Nanobody substitutions at the interface with a DUF7660 protein

The target is a bacterial DUF7660 domain-containing protein: MEDIHSRSEFVRFLENFRAEFQSSDFENTTLENFLEAMQFWIEDMDGYYQNMGKPECLGEETLTWQMLVDILEAARIYE

The starting nanobody, numbered sequentially along its chain, is: EVQLVESGGGLVQAGGSLRLSCVASGITRGLYLAAWYRQPPGNERDWVATILVLTTHYADSVKGRFTVSRDNAKNTLYLQMNSLEPEDTATYYCWDERRNIWGQGTLVTVSS

This is the structural model for those sequences.
């Protein structure tokens, strides 16, 4: 899936994301666990972006559509 | 214990293609939040590609030429490398970022 740069691309991502929600492959299947994983990812995510050489994703005041996608994807599996 | 084993490396001419595999053992869920890195001879390990659940990300130097994919039934991560260049010569490593586990690497040599 390409980088997400717009609201319409994000809405399409959410459609696919919801379609895959029923898989038993994921660690975080309750709302509480999902939100907890989201919190921990957001606290730690600078390291992820540094490893990928994406300095535009660093900083406490920046949130892009792609970063929101990354947060949602990580929340399913991050512990 | 989780182990990752890469394979598929070899000698290929510039312009050619290779497909690398990374087989995971000791896991009961798919390889999510996993990456390919490469280490050119005498250099540091560089990020190549990352795969999450639905999305993939690539270093600028490989974008459009390399494709990462996953087969959960086989617990295998793939890296399809097309239009190979001599600068792609490196040992390629699979990394399970969630568990911080690395494979042993597979050597890719691209000749002019």
């Amino acid at each position: 899936m390409e980088d997400i740069h717009s609201r319409s691309e994000f809405v399409r991502f959410l459609e696919n994301f919801r379609a895959e929600f029923q898989s038993s492959d994921f660690e975080n299947t309750t709302l509480e666990n999902f939100l907890e994983a989201m919190q921990f990812w957001i606290e730690d995510m600078d390291g992820y972006y540094q490893n990928m050489g994406k300095p535009e994703c660093l900083g406490e005041e920046t949130l892009t559509w792609q970063m929101l996608v990354d947060i949602l994807e990580a929340a399913r599996i991050y512990e | 214990e989780v182990q990752l084993v890469e394979s598929g490396g070899g000698l290929v001419q510039a312009g050619g293609s290779l497909r690398l595999s990374c087989v995971a053992s000791g896991i009961t869920r798919g390889l999510y939040l996993a990456a390919w890195y490469r280490q050119p001879p005498g250099n540091e390990r560089d990020w190549v590609a990352t795969i999450l659940v639905l999305t993939t990300h690539y270093a600028d130097s490989v974008k459009g030429r390399f494709t990462v994919s996953r087969d959960n039934a086989k617990n295998t991560l793939y890296l399809q490398m097309n239009s190979l260049e001599p600068e792609d010569t490196a040992t390629y490593y699979c990394w399970d970022e969630r568990r911080n586990i690395w494979g042993q690497g597979t050597l890719v040599t691209v000749s002019s």

Every structure here is computed, and every verdict on binding comes from a prediction for the interface, not from a measurement.

The first candidate substitutes R to I at position 98, in CDR3, and is expected to enhance affinity. R98 forms salt bridges with the target's E27 and E79 and leans on its I77. Isoleucine gives up the charge pairing but keeps I77, which the nanobody's V53 now reaches too. This suggests that nonpolar contact is worth more here than salt bridges, which often gain little when exposed to water. The candidate becomes the parent sequence.

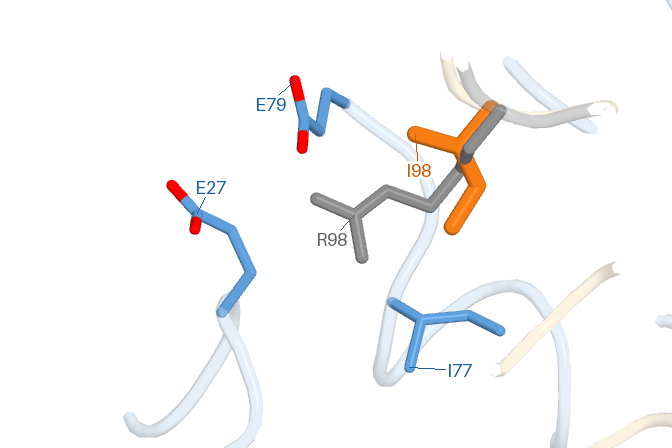
R to I at position 98 near target E27, I77 and E79, with the old side chain gray, the new one orange and target residues blue. Here and below, any dashes link polar atoms that lie close in one sampled model; only those that persist from model to model count as bonds in the text.

The next candidate pairs L to H at position 52 with T to M at 55, both in CDR2, and is predicted to bind far more weakly. Both original residues lie against the target's E73, and T55 hydrogen-bonds to it through side chain and backbone. Methionine has no hydroxyl and histidine is more polar than leucine, so either could disturb that site. No reliable pose emerges, and the parent stays.

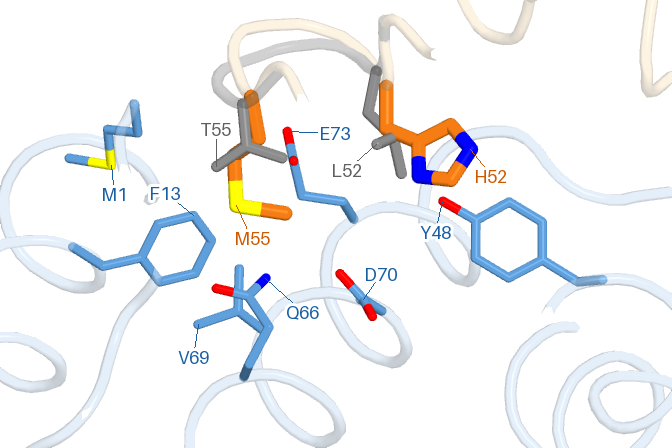
L to H at 52 and T to M at 55, overlaid on the parent's pose with target M1, F13 and E73.

Substituting Y to F at position 32 in CDR1, T to R at 55 and E to L at 97 in CDR3 sharply reduces predicted binding. Y32 rests on the target's F26 and I77, which phenylalanine could also do, and E97 only grazes target Y48. Replacing the small T55 beside E73 looks the most disruptive, but the model cannot place this nanobody confidently, so that remains a guess.

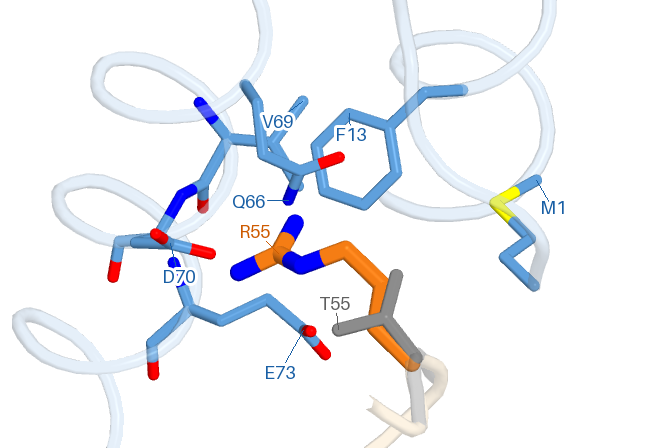
T to R at 55, overlaid on the parent's pose with target M1, F13 and E73.

With R to Y at position 29 in CDR1, Y to D at 32 and L to R at 52, the candidate underperforms badly in silico. Tyrosine cannot keep R29's salt bridge to the target's E27, aspartate brings negative charge toward an already acidic loop, and arginine replaces a compact leucine with a long, charged chain. Any could contribute, and the binding mode is unresolved.

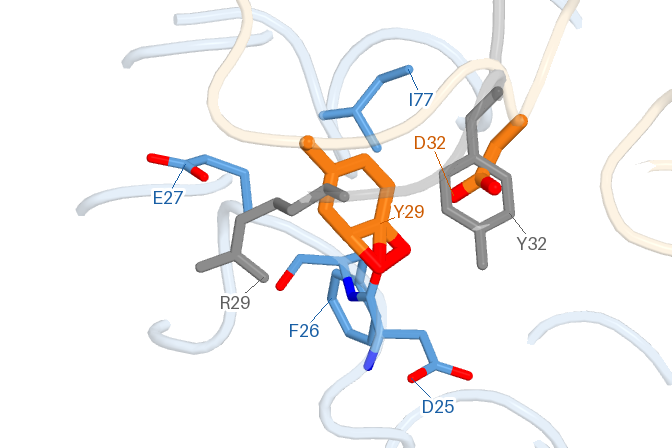
R to Y at 29 and Y to D at 32 with target D25, F26, E27 and I77.

L to Y at position 33 in CDR1, together with L to H at 52, is expected to reduce affinity greatly. In the parent, L33 packs against the target's W41 and L52 against its E73. Both substitutions put polar rings in place of aliphatic side chains, which may fit poorly, though there is no trustworthy complex to show it.

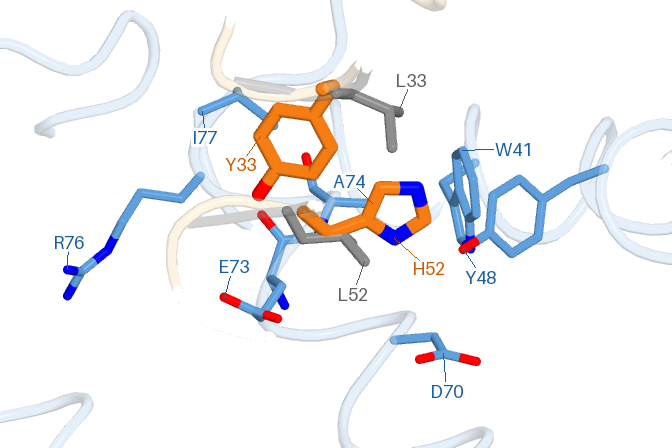
L to Y at 33 and L to H at 52, overlaid on the parent's pose with target W41, Y48 and E73.

A single substitution, T to Y at position 50 in CDR2, leaves predicted binding much reduced. T50 sits against Y48 on a target helix. Tyrosine might in principle stack with that ring, but the pose becomes uncertain, and the likeliest reading is that there is too little room for it.

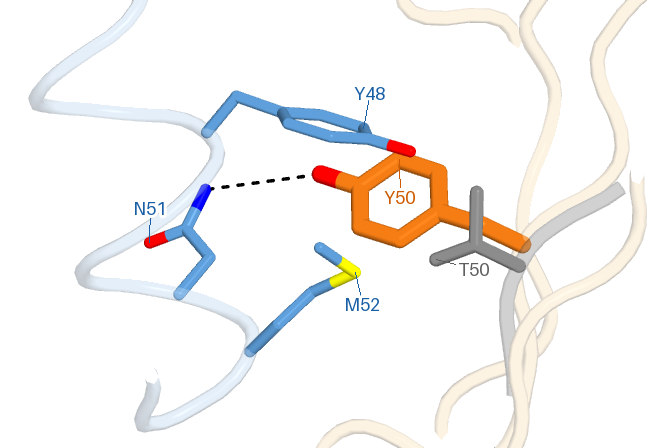
T to Y at 50 with target Y48, N51 and M52.

Y to S at position 32 with L to F at 54, in CDR2, is predicted to bind more weakly. Serine removes the ring that covers the target's F26 and I77. L54 nestles among target F13, N16, F17 and E20, where phenylalanine keeps the hydrophobic character but changes the shape. Without a dependable pose, the two effects cannot be separated.

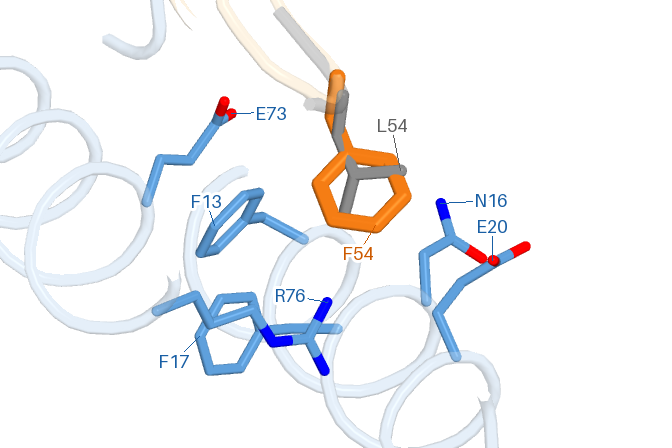
L to F at 54 with target F13, N16, F17 and E20.

The candidate with only L to I at position 52 underperforms by a wide margin in silico. L52 packs on the target's E73, and isoleucine merely moves the side-chain branch closer to the backbone. The model nevertheless loses confidence in the complex. The contacts do not explain so large an effect, which may reflect a fragile pose in this parent.

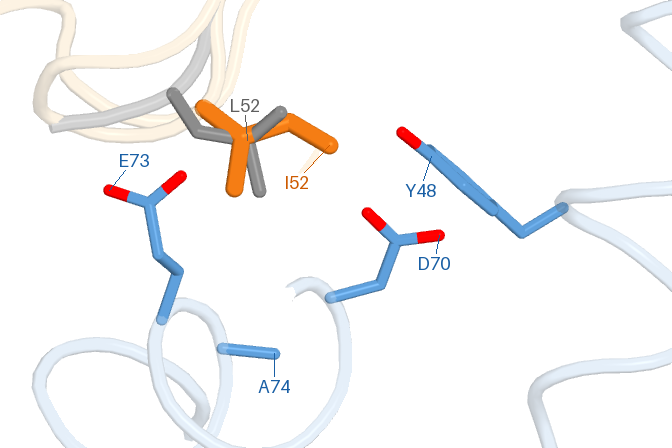
L to I at 52, overlaid on the parent's pose with target Y48, D70, E73 and A74.

Combining T to S at position 50 and V to F at 53, both in CDR2, is expected to reduce affinity severely. Serine drops a methyl group next to the target's Y48. V53 packs on target F26 and I77 while its backbone hydrogen-bonds to E73, so a ring there could push the loop away. No convincing arrangement is found to test that idea.

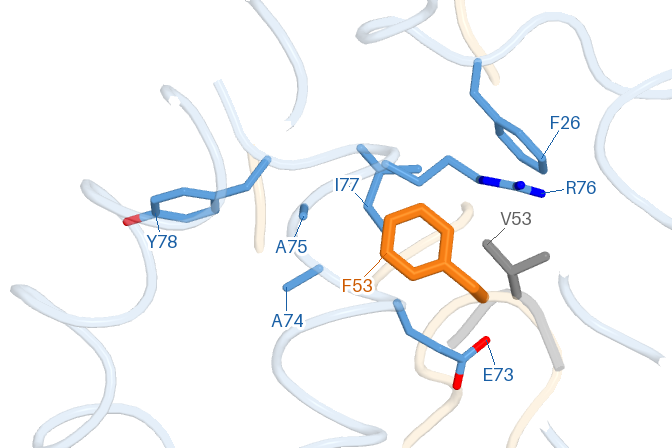
V to F at 53, overlaid on the parent's pose with target F26, E73 and I77.

For L to K at position 33 plus T to V at 56 in CDR2, predicted binding is greatly reduced. T56 hardly reaches the target's M1, and valine is about the same size. Lysine puts a charge where leucine meets the target's W41, making it the more plausible cause, although the pair is tested together and yields no reliable pose.

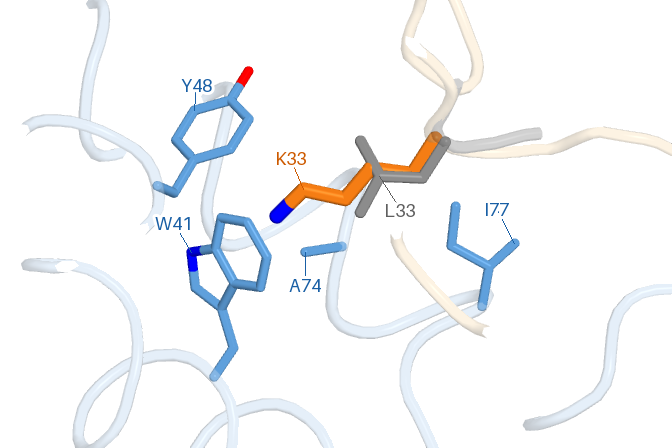
L to K at 33, overlaid on the parent's pose with target W41, Y48, A74 and I77.

The candidate carrying Y to L at position 32, L to R at 54 and E to F at 97 is predicted to bind much more weakly. Leucine offers less surface to the target's F26 and I77, arginine replaces a nonpolar side chain beside target F13 and F17, and phenylalanine adds bulk near target Y48. The complex is too uncertain to single out any of them.

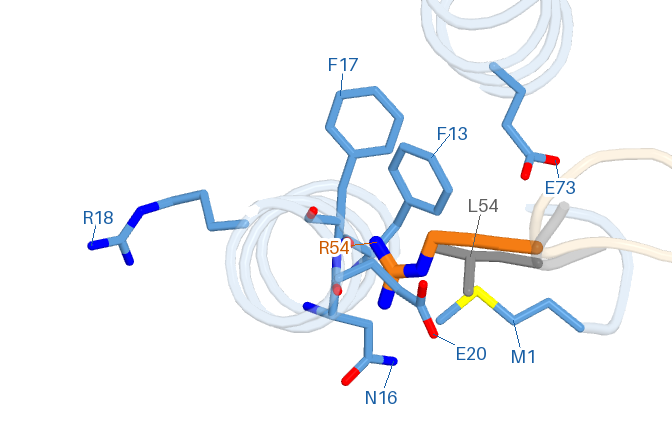
L to R at 54, overlaid on the parent's pose with target F13, F17, E20 and E73.

L to F at position 33, H to Y at 57 in CDR2 and E to Y at 97 together underperform in silico. F33 extends from the target's W41 to its Y48, E73, A74 and I77, and Y97 settles on Y48. Y57 trades histidine's hydrogen bond with target D3 for one with Q66. Meanwhile the nanobody's T50 and T55 lose their packing on target Y48 and E73, so the larger rings may gain their contacts at the expense of CDR2's fit.

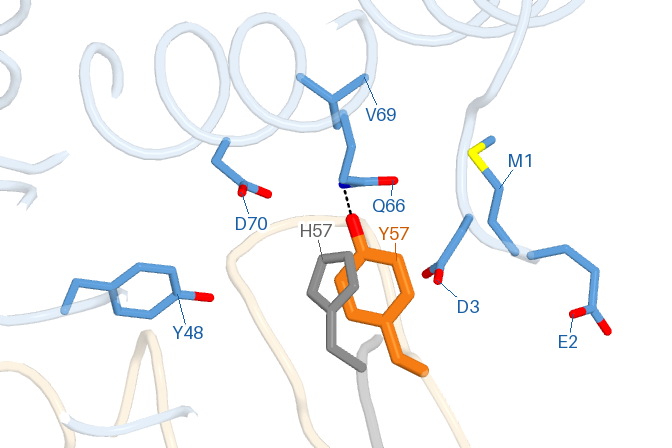
H to Y at 57 with target D3, Q66, V69 and D70.

On its own, H to R at position 57 is expected to reduce affinity drastically. H57 hydrogen-bonds to the target's D3 and lies against its Q66. Arginine might seem a good partner for the aspartate, yet no credible pose results. Its length, or its charge near the target's K54, may be the difficulty.

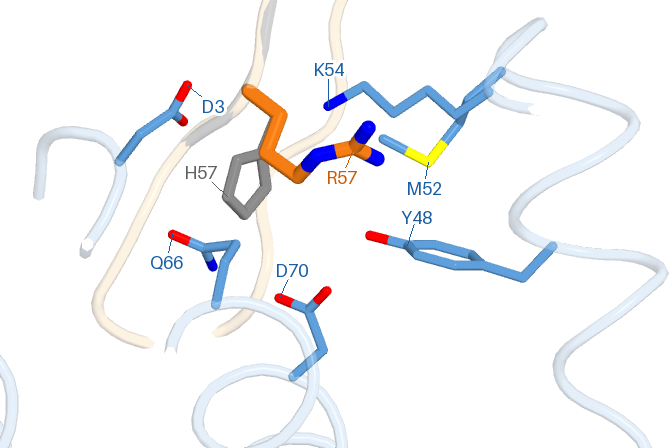
H to R at 57, overlaid on the parent's pose with target D3, K54, Q66 and D70.

Predicted binding falls steeply with Y to I at position 32, L to Q at 33 and V to Y at 53. All three parent residues make nonpolar contacts, Y32 and V53 with the target's F26 and I77, and L33 with its W41. Shrinking one, making another polar and enlarging the third probably spoils that surface, though the model gives no firm placement.

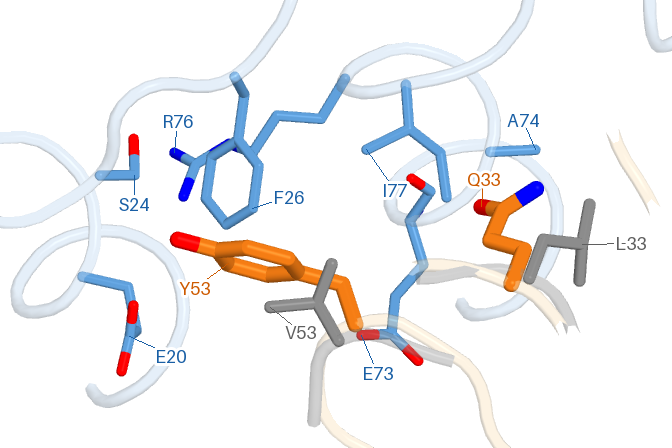
L to Q at 33 and V to Y at 53, overlaid on the parent's pose with target F26, E73 and I77.

Another candidate takes R to L at position 29, Y to H at 32 and L to D at 54, and it underperforms heavily in silico. Leucine cannot pair with the target's E27, histidine is a smaller cover for its F26 and I77, and aspartate brings a like charge toward its E20 and E73. The pose is undetermined, but a more negative nanobody plausibly suits this acidic surface poorly.

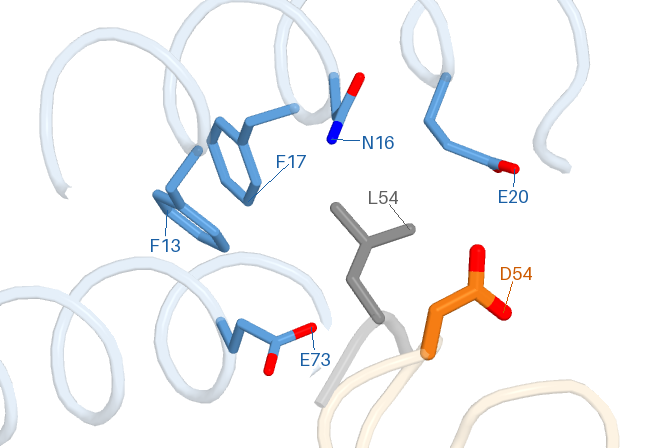
L to D at 54, overlaid on the parent's pose with target F13, F17, E20 and E73.

H to Q at position 57, alone, is predicted to bind far more weakly. Glutamine can hydrogen-bond much as histidine does, but the model no longer settles on a complex. With arginine also disfavored, the compact imidazole ring seems to matter between the target's D3 and Q66. The parent is still the I98 variant.

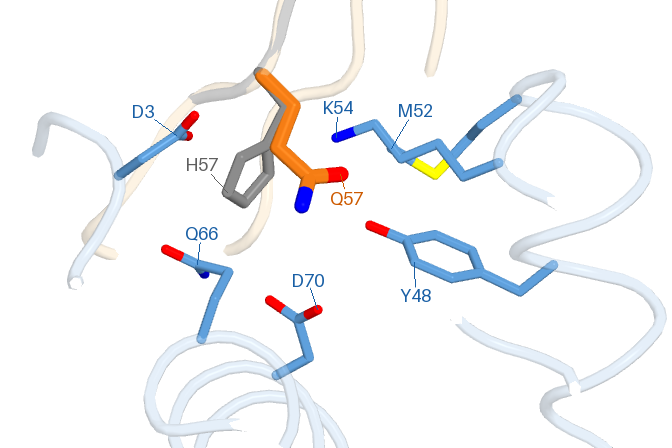
H to Q at 57, overlaid on the parent's pose with target D3, K54, Q66 and D70.

With Y to K at position 32 and T to I at 56, predicted binding is improved. K32 keeps tyrosine's contact with the target's I77, leaves F26 and hydrogen-bonds to the backbone of D25, bringing positive charge to an acidic loop. I56, like threonine, only brushes target M1, so lysine is the likelier contributor, though it is not isolated. Elsewhere the nanobody's R29 shifts from target E27 toward D25, its L54 leaves F13 and N16, and its L33 and T50 pick up Y48 and M52 respectively. This becomes the parent sequence.

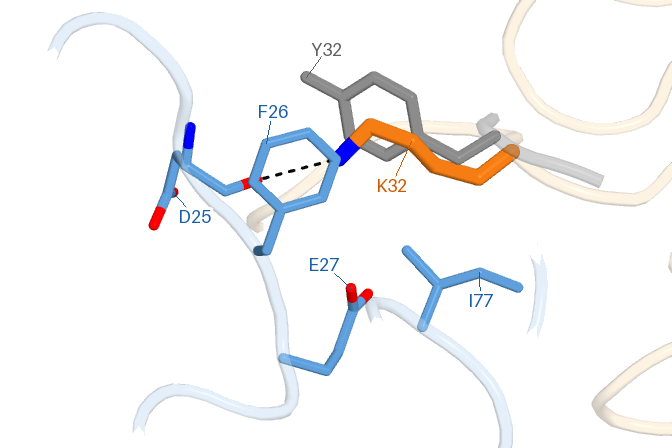
Y to K at 32 with target D25, F26, E27 and I77.

The combination of L to I at position 52, L to R at 54 and E to Y at 97 is predicted to bind far more tightly, and it becomes the parent sequence. L54 has by now little hold on the target, whereas R54 forms salt bridges with its E20 and D25 and hydrogen-bonds to S23 and, through the backbone, E73, despite the like charge of R76 nearby. I52 keeps leucine's packing on target W41, D70, E73 and A74 but loses Y48. Y97 packs on that tyrosine, giving up glutamate's hydrogen bond to target N51. The nanobody's R29 swings from D25 to E27 and E79.

Each of these substitutions has appeared in a weaker candidate, I52 even on its own. Their value therefore seems to depend on their companions and on the shifted interface of the K32 parent.

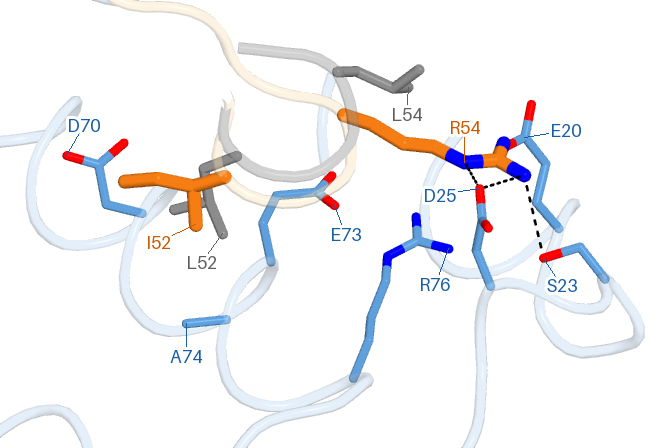
L to I at 52 and L to R at 54 with target E20, S23, D25, E73 and R76.

R to Y at position 29 with I to Q at 98 is expected to reduce affinity. R29 pairs with the target's E27 and E79 and hydrogen-bonds to the backbone of I77, while Y29 only skims E27. Q98 packs on I77 more than isoleucine does, but R54 loses packing on target D25 and E73 and its backbone hydrogen bond. Losing R29 is the more apparent cost, and the parent is retained.

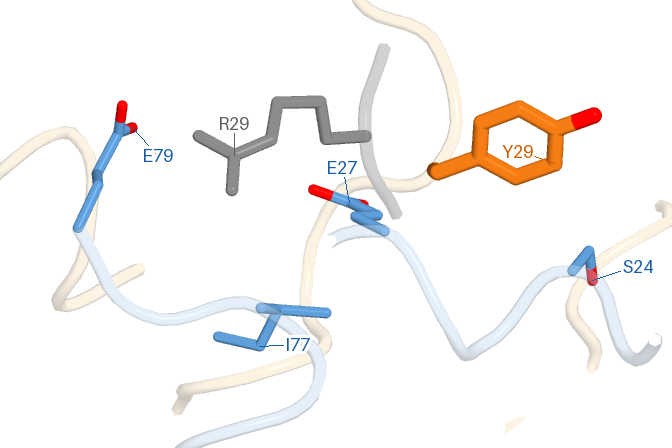
R to Y at 29 with target S24, E27, I77 and E79.

The best design carries K32, I52, R54, I56, Y97 and I98. It far outperforms the starting nanobody in silico, with a confidently predicted interface.

Its sequence is: EVQLVESGGGLVQAGGSLRLSCVASGITRGLKLAAWYRQPPGNERDWVATIIVRTIHYADSVKGRFTVSRDNAKNTLYLQMNSLEPEDTATYYCWDYIRNIWGQGTLVTVSS

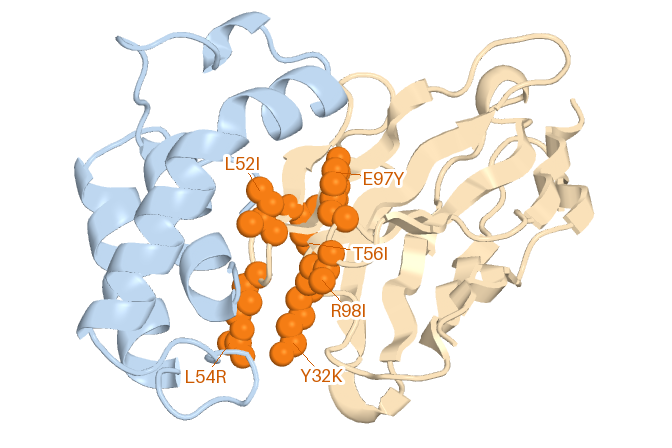
The final complex, with the target pale blue, the nanobody pale orange and the substituted side chains as orange spheres.

The predictions favor a binder that meets this target's acidic patch with long, positive side chains. In the final model, the nanobody's R29 pairs with target E27 and E79, K32 with D25 and E27, and R54 with E20 and D25, while framework R70 also reaches D25. Charge needs the right setting, however: isoleucine is preferred to arginine at 98, and R54 appears in an improved design only alongside K32, I52 and Y97.

Against the target's helices, the predictions favor modest side chains. The nanobody's L33 covers target W41 and Y48, T50 meets M52, and I52, V53 and T55 gather around E73, with Y97 adding a ring against Y48. Histidine is preferred at 57, where it now hydrogen-bonds to the target's K54 and D70. The clearest things to avoid are tyrosine at 50 and arginine or glutamine at 57. On the weaker evidence of combined substitutions, the predictions also disfavor losing R29, placing aspartate at 32 or 54, and putting bulkier or more polar residues at 33, 53 or 55.